Scientist: The DUF6998 domain-containing protein, from Gammaproteobacteria, poses a mixed problem. The surface we want to cover is built mostly from helices, with strands and loops beside them, and it sets greasy leucines, valines and an exposed tyrosine among charged side chains of both signs. A binder has to bury the greasy parts without leaving charges unpaired. This is the target.
Target sequence: MSVYKLDKLMAETRRLAAEYRKTTGSPLAVSGELARFDAARLLDLELCEQRGNGVDAIGRGERAGRKVQIKGRVIFDEHKGGQRIGQLNPEGEWDSVVLIIMDEEYQPVEIFEVTREAIMDAIANKQESQRSKRGALSVAKFKAIGESVWRHDERSGSGATD
The starting binder is a small helical protein of 87 residues, with a loop at its front end leading into helix 1, and helix 2 after that.
Starting binder: MKEKEKELDKSELKGFFELLKDLFETIKDEIEKRLKKSKNLSKETKERLESILKRADDFFRELLESFKQEGVEFDEEFLEFFRKLLK

Computed backbone of the complex, before any changes:
């Protein structure tokens, strides 16, 4: 099966999701699926068929053998305020978590990766253990304890001016 | 096209099939839920949502046909899932 066909199909999915948001004012909840596709392509990961153990993909190349949990978030410019990345499954078998940040058009903008050690340290915070059982880290916290491992290179903003 | 024009192995195909199944189910369920539960949708909004749903249906039907043309063998569970969703 051609990867090119998958890229075209995902591009249509992003257009549908963006149109849904423009139509309803609410995001279509496909960020997790898009994140898995984008992470696999951009970080050279092999998607798992089964995800019940907290592992969404296994690394190849420089991440050979690494068990990865994948999260995705669409960040809308004007709506700040402690966005969360959802449940991290601390009992899962993953070695690291990747977070794909997407723009309002569901395009990937940046990917952060955090090691299991850093995640477990952050979860051990007493404040988080007493929360409403969400157990989730904020996007800001995830970025602070992780590393940026991919960023979209945007060059088309500096054309000539009159 | 460019770099990875080669085929995926069986393990990679299974992972992508599960992703595609999740994706289509999410799109369809979310839009149908919005159409059924929202009482005050304008006629224009309802028509746009129905258009989006139709485009998604057509798109995933084309996806399934593309896999068949490449000779990809689907297990019966996968085919049944899509057949049910495309009704």
């Amino acid at each position: 099966m051609s990867v090119y066909k998958l890229d075209k199909l995902m591009a249509e999915t992003r257009r549908l999701a963006a149109e849904y948001r423009k139509t309803t004012g609410s995001p279509l909840a496909v960020s997790g699926e898009l994140a898995r596709f984008d992470a696999a392509r951009l970080l050279d990961l092999e998607l798992c068929e089964q995800r019940g153990n907290g592992v969404d993909a296994i690394g190849r190349g420089e991440r050979a053998g690494r068990k990865v949990q994948i999260k995705g978030r669409v960040i809308f410019d004007e709506h700040k305020g402690g966005q969360r990345i959802g449940q991290l499954n601390p009992e899962g078998e993953w070695d690291s978590v990747v977070l794909i940040i997407m723009d309002e058009e569901y395009q990937p903008v940046e990917i952060f990766e955090v090691t299991r050690e850093a995640i477990m340290d952050a979860i051990a915070n007493k404040q988080e253990s007493q929360r409403s059982k969400r157990g989730a880290l904020s996007v800001a916290k995830f970025k602070a304890i992780g590393e940026s491992v991919w960023r979209h290179d945007e060059r088309s903003g500096s054309g000539a001016t009159d | 096209m460019k770099e990875k024009e080669k085929e995926l192995d069986k393990s990679e195909l299974k992972g992508f099939f599960e992703l595609l199944k999740d994706l289509f189910e999410t799109i369809k369920d979310e839009i149908e839920k919005r159409l059924k539960k929202s009482k005050n949708l304008s006629k224009e909004t309802k028509e746009r949502l129905e258009s989006i749903l139709k485009r998604a249906d057509d798109f995933f039907r084309e996806l399934l046909e593309s896999f068949k043309q490449e000779g990809v063998e689907f297990d019966e569970e996968f085919l049944e899932f899509f057949r049910k969703l495309l009704k």

Colleague: One caution applies throughout: the structures and the rankings are all computed, and nothing here has been measured in a binding experiment. The starting design is our first template, and a mutation joins the template only if it ranks better.

Scientist: Then begin in the middle of helix 1, with L23I. Both side chains are greasy and equal in size, but isoleucine branches closer to the backbone. Does that matter?

Colleague: The L23I variant comes out ahead in the prediction, so I23 joins the template. In the start, the binder's L23 packs against the target's T13, V30 and E33. I23 keeps all three and adds the target's L34. Nearby, the binder's L20 picks up the target's M10 and T13, while the binder's D22 loses its salt bridges with the target's R36 and R51. A likely reason for the gain is that the branched side chain covers a little more of the greasy surface, though the neighbors change too.

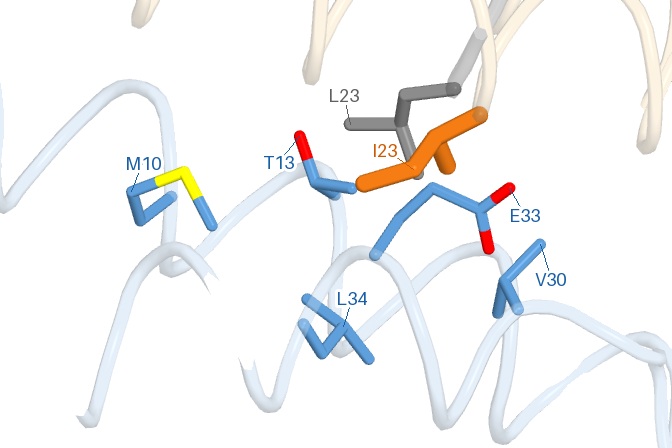
L23I on the binder, with the old side chain in gray, the new one in orange and the target's M10, T13, V30, E33 and L34 in blue. Here and below, any dashes link polar atoms that lie close in one sampled model; some don't hold up in repeat predictions, and the text doesn't count them.

Scientist: Near the start of helix 1 there is a glutamate. What does E12H do, trading a negative side chain for an aromatic ring that is mostly neutral?

Colleague: It ranks worse, and E12 stays. In the template, E12 forms a salt bridge with the target's R60. H12 loses that and rests against the target's E46 instead. The whole binder also shifts in the model, and the binder's I23 lets go of the target's V30. The binder's D22 does regain a salt bridge with the target's R36, but the ranking still falls. The simplest inference is that the arginine loses its negative partner.

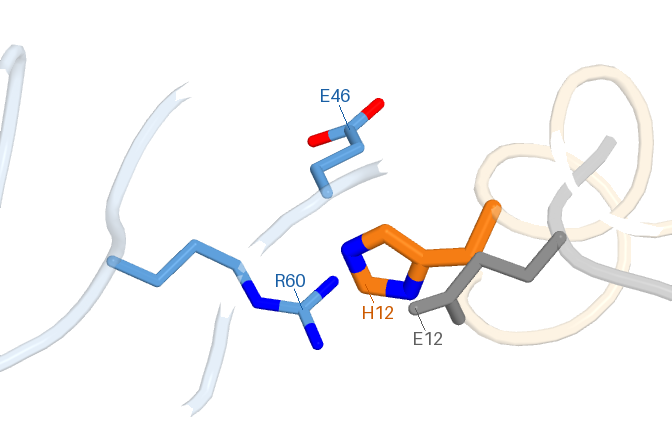
E12H on the binder, shown with the target's E46 and R60.

Scientist: Over on helix 2, I52L is another swap between greasy side chains of equal size. Is it any different from the one at position 23?

Colleague: This one is close to neutral: the calculation ranks the variant level with the template, and I52 is kept. The template's I52 touches only the target's E19, whereas L52 reaches the target's L16, E19 and Y20. Against that, the binder's L49 loses its contact with the target's Y20. Perhaps the gain and the loss roughly cancel.

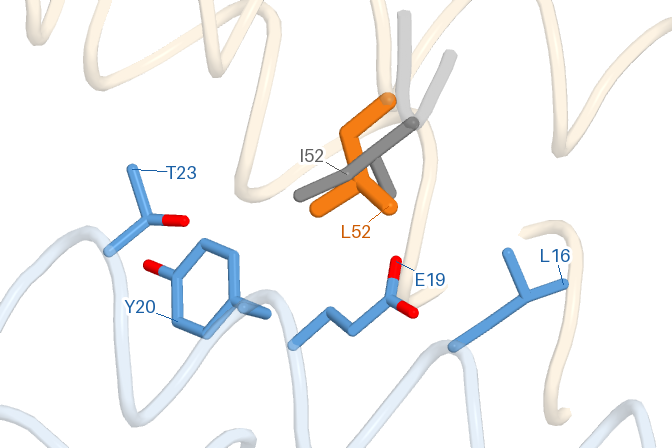
I52L on the binder, shown with the target's L16, E19, Y20 and T23.

Scientist: Farther along helix 1, E30K reverses a charge outright. How does that fare?

Colleague: It is strongly disfavored by the calculation, a large drop, so E30 stays. The contacts do not explain it. Both E30 and K30 lie against the target's Y20 and L28, and the only other change is that the binder's D22 no longer sits close to the target's E33, which has the same charge. The reversed charge is the obvious suspect, but the model doesn't show where it does harm.

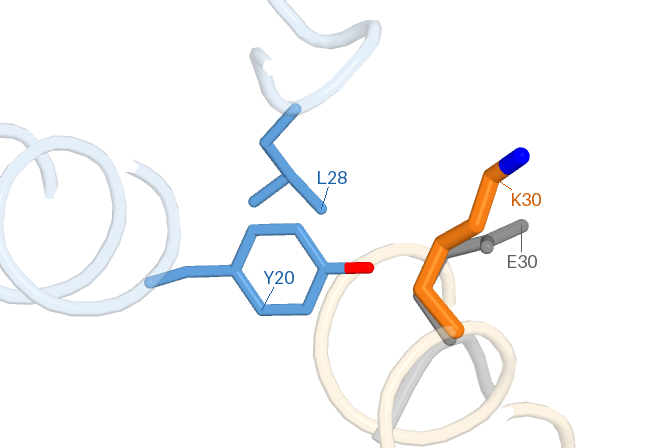
E30K on the binder, shown with the target's Y20 and L28.

Scientist: What about L20A, also in helix 1? That cuts a large greasy side chain down to a single methyl group.

Colleague: Predicted binding is weaker, and L20 is retained. L20 packs against the target's M10 and T13, while A20 touches only the target's L9. The loss spreads along the helix: the binder's L19 gives up the target's R36 and L47, and I23 gives up L34. Alanine is probably too small to fill the space that leucine occupied.

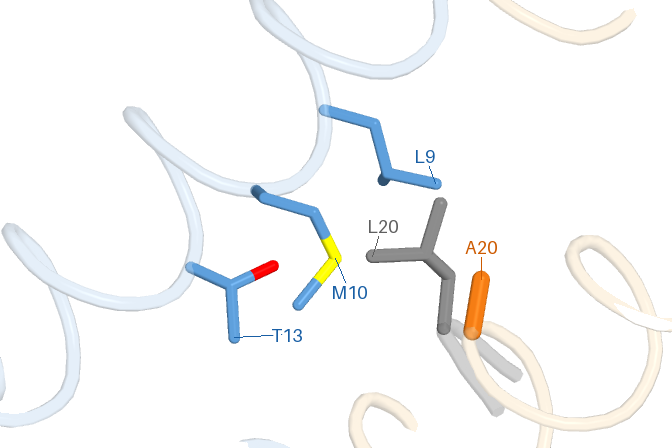
L20A on the binder, shown with the target's L9, M10 and T13.

Scientist: Helix 2 carries a phenylalanine that could be tested in a similar way. Does F59L, which removes the ring but stays greasy, change the ranking?

Colleague: Hardly at all; the variant and the template rank about equal, and F59 is kept. F59 packs against the target's L9 and E12, and L59 holds both and adds T13. Elsewhere, the binder's L20 loses that same T13, while I52 gains the target's L16 and Y20. It seems that a greasy side chain is enough here, with or without a ring.

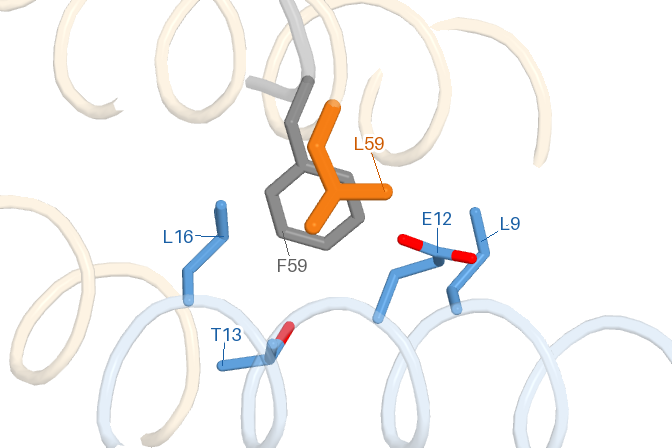
F59L on the binder, shown with the target's L9, E12, T13 and L16.

Scientist: And F59M at the same position, with a longer, more flexible side chain?

Colleague: Again there is no clear difference in the prediction, so the template still has F59. M59 keeps the target's E12 but drops L9. The binder's L20 also loses T13, and I52 gains the target's Y20. The reading from the leucine variant still fits: the position appears to accept several greasy shapes.

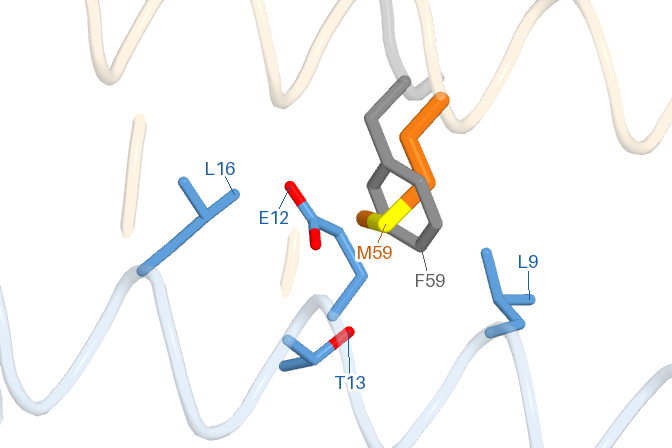
F59M on the binder, shown with the target's L9, E12, T13 and L16.

Scientist: Back on helix 1, T26I swaps a small side chain with a hydroxyl for a larger, fully greasy one. What is the verdict?

Colleague: The predicted effect is negligible, and T26 stays. Both T26 and I26 pack against the target's V30, and no other contact changes. The extra greasy bulk apparently finds nothing new to cover.

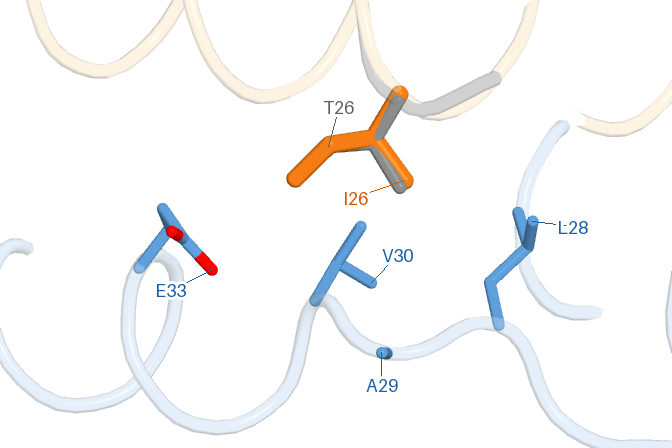
T26I on the binder, shown with the target's L28, A29, V30 and E33.

Scientist: Return to position 12. E12D keeps the negative charge but shortens the side chain by one carbon. Is the charge alone enough?

Colleague: Not according to the calculation, which ranks the variant behind the template. E12 is kept. D12 has no lasting contact with the target, so the salt bridge with the target's R60 is gone, as it was with histidine. The binder's I23 also loses V30, and L20 loses T13. Aspartate is probably too short to reach the arginine.

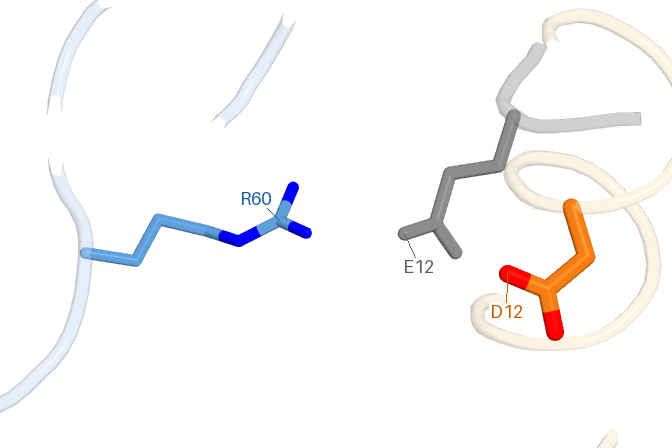
E12D on the binder, shown with the target's R60.

Scientist: Position 52 took leucine without much change. What happens with I52W, which is far larger and aromatic?

Colleague: The predicted effect is strongly negative, and I52 remains. That is striking, because W52 makes more contacts of its own: it packs against the target's L16, E19, Y20 and T23, and hydrogen-bonds to E19. The cost appears on the other helix, where the binder's I23 loses the target's V30 and L34, and L20 loses T13. One inference is that so large a side chain disturbs the packing around it.

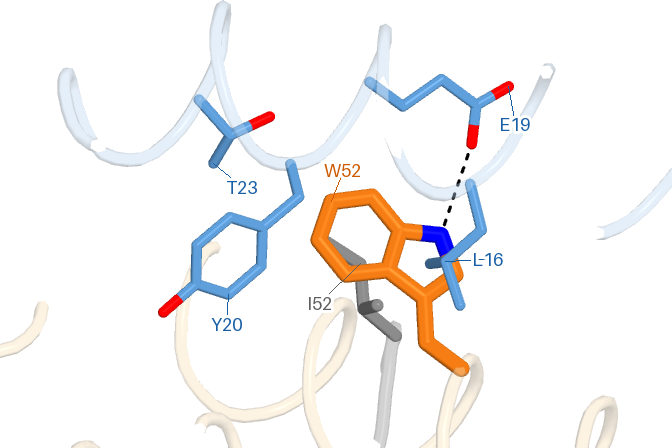
I52W on the binder, shown with the target's L16, E19, Y20 and T23.

Scientist: Its neighbor L49 faces the target too. L49Y adds a ring and a hydroxyl; how does it do?

Colleague: It falls far behind in the prediction, so L49 stays. L49 packs against the target's Y20 and T23. Y49 keeps T23 and gains T24, but loses Y20. The binder's R34 also loses its hydrogen bond to the target's S26. Leucine may simply suit this greasy contact better than a bulkier side chain with a polar end.

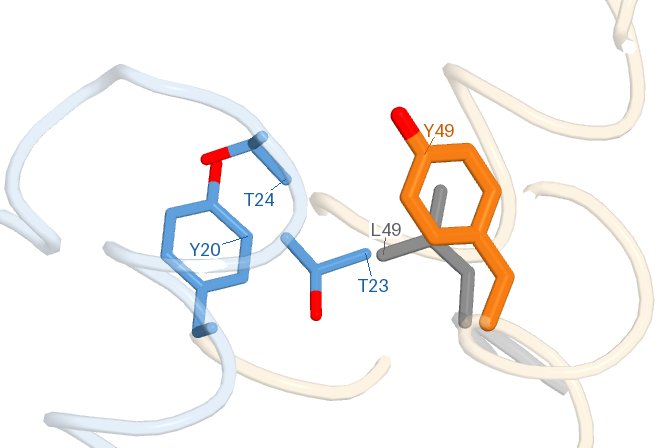
L49Y on the binder, shown with the target's Y20, T23 and T24.

Scientist: Now the front loop. K2W replaces a charged, flexible side chain with the largest aromatic one. What does the calculation say?

Colleague: Predicted binding is stronger, and W2 joins I23 in the template. K2 has no lasting contact with the target. W2 packs against the target's V3, A40, R41 and D44, and its side chain hydrogen-bonds to D44. The loop's backbone pairs up as well: residue 2 with the target's R41, the binder's M1 with L42, and K4 with V3. The binder's L63 loses the target's L9 in exchange. The likely reason is that a broad aromatic side chain covers surface that the lysine left open.

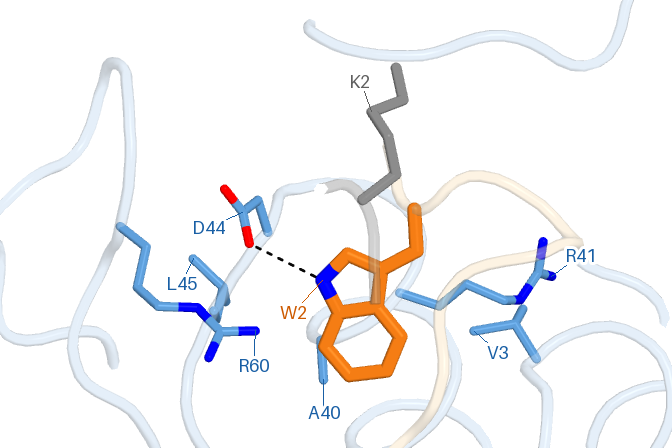
K2W, with the old binder laid onto the new pose, shown with the target's V3, A40, R41, D44, L45 and R60.

Scientist: With W2 in place, does T26I behave any differently on this new template?

Colleague: No, it again ranks about level, and T26 is kept. In this template T26 packs against the target's L28 and V30, and I26 retains only V30. Both tests suggest that the position has little preference between these two side chains.

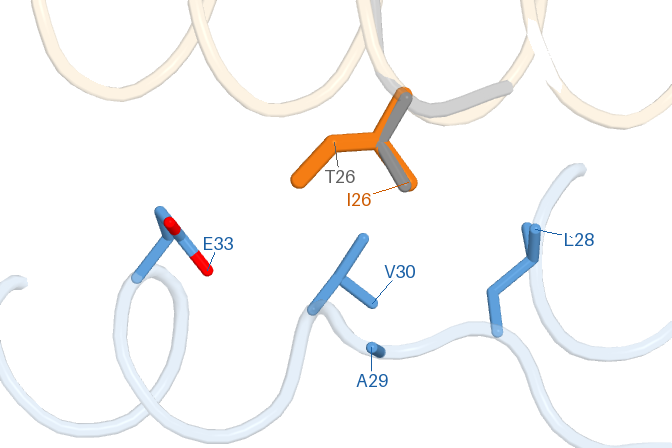
T26I on the newer template, shown with the target's L28, A29, V30 and E33.

Scientist: K6L, in the same front loop, removes a positive charge and leaves a greasy side chain. Is that a help?

Colleague: The variant is disfavored by the calculation, and K6 stays. K6 packs against the target's V3, and its backbone hydrogen-bonds with V3, though its charge sits near the like charge of the target's R60. L6 ends that repulsion but loses both links to V3, touching R41 instead. The binder's M1 also lets go of the target's L42, and W2 loses V3. Relieving the repulsion apparently doesn't repay the disturbed loop.

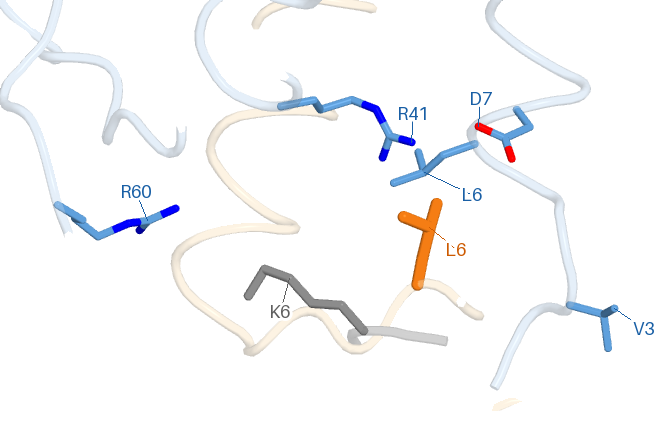
K6L on the binder, shown with the target's V3, L6, D7, R41 and R60.

Scientist: Last in that loop is L8M, greasy for greasy but more flexible. Where does it land?

Colleague: It ranks worse, so L8 is retained. L8 packs against the target's V3 and L6, and its backbone hydrogen-bonds with the target's M1. M8 keeps only L6. The binder's M1 loses the target's L42 once more, and W2 loses A40. Methionine's flexibility may make it a poorer anchor for the loop.

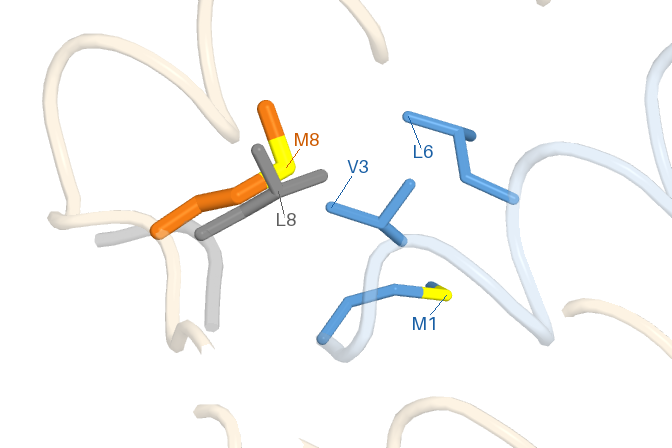
L8M on the binder, shown with the target's M1, V3 and L6.

Scientist: So which design stands at the end?

Colleague: The one carrying L23I and K2W, which ranks better than the start.
Final binder: MWEKEKELDKSELKGFFELLKDIFETIKDEIEKRLKKSKNLSKETKERLESILKRADDFFRELLESFKQEGVEFDEEFLEFFRKLLK

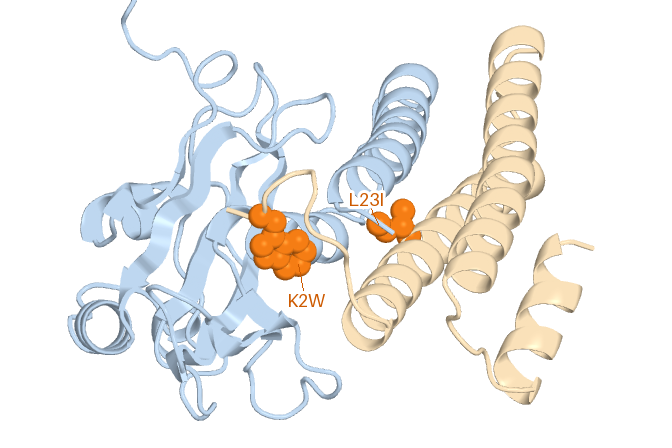
The whole final complex, with the target in pale blue, the binder in pale orange and the side chains that differ from the start as orange spheres.

Scientist: What does this target want from a binder, then?

Colleague: The predictions favor a greasy stripe along helix 1, with leucine at 20 and isoleucine at 23, facing the target's M10, T13, V30 and L34. Alanine at 20 is too small. Helix 2 adds greasy contacts near the target's Y20 and L9. There, position 59 accepts phenylalanine, leucine or methionine, and 52 accepts isoleucine or leucine but not tryptophan. Position 49 favors leucine over tyrosine.

Scientist: And the charges and the loop?

Colleague: Keep glutamate at 12, since neither histidine nor aspartate holds the salt bridge with the target's R60 in the models. Keep a negative charge at 30 rather than a positive one, though the reason is unclear. In the front loop, the predictions favor tryptophan at 2, lysine at 6 and leucine at 8, lying along the target's first residues and its stretch from A40 to D44. Position 26 is free to be threonine or isoleucine. The main thing to avoid is judging a mutation by its own contacts alone: tryptophan at 52 gains several and still ranks far worse. Most of these positions rest on one or two substitutions, so they are leanings of the model, and whether the design binds remains unknown.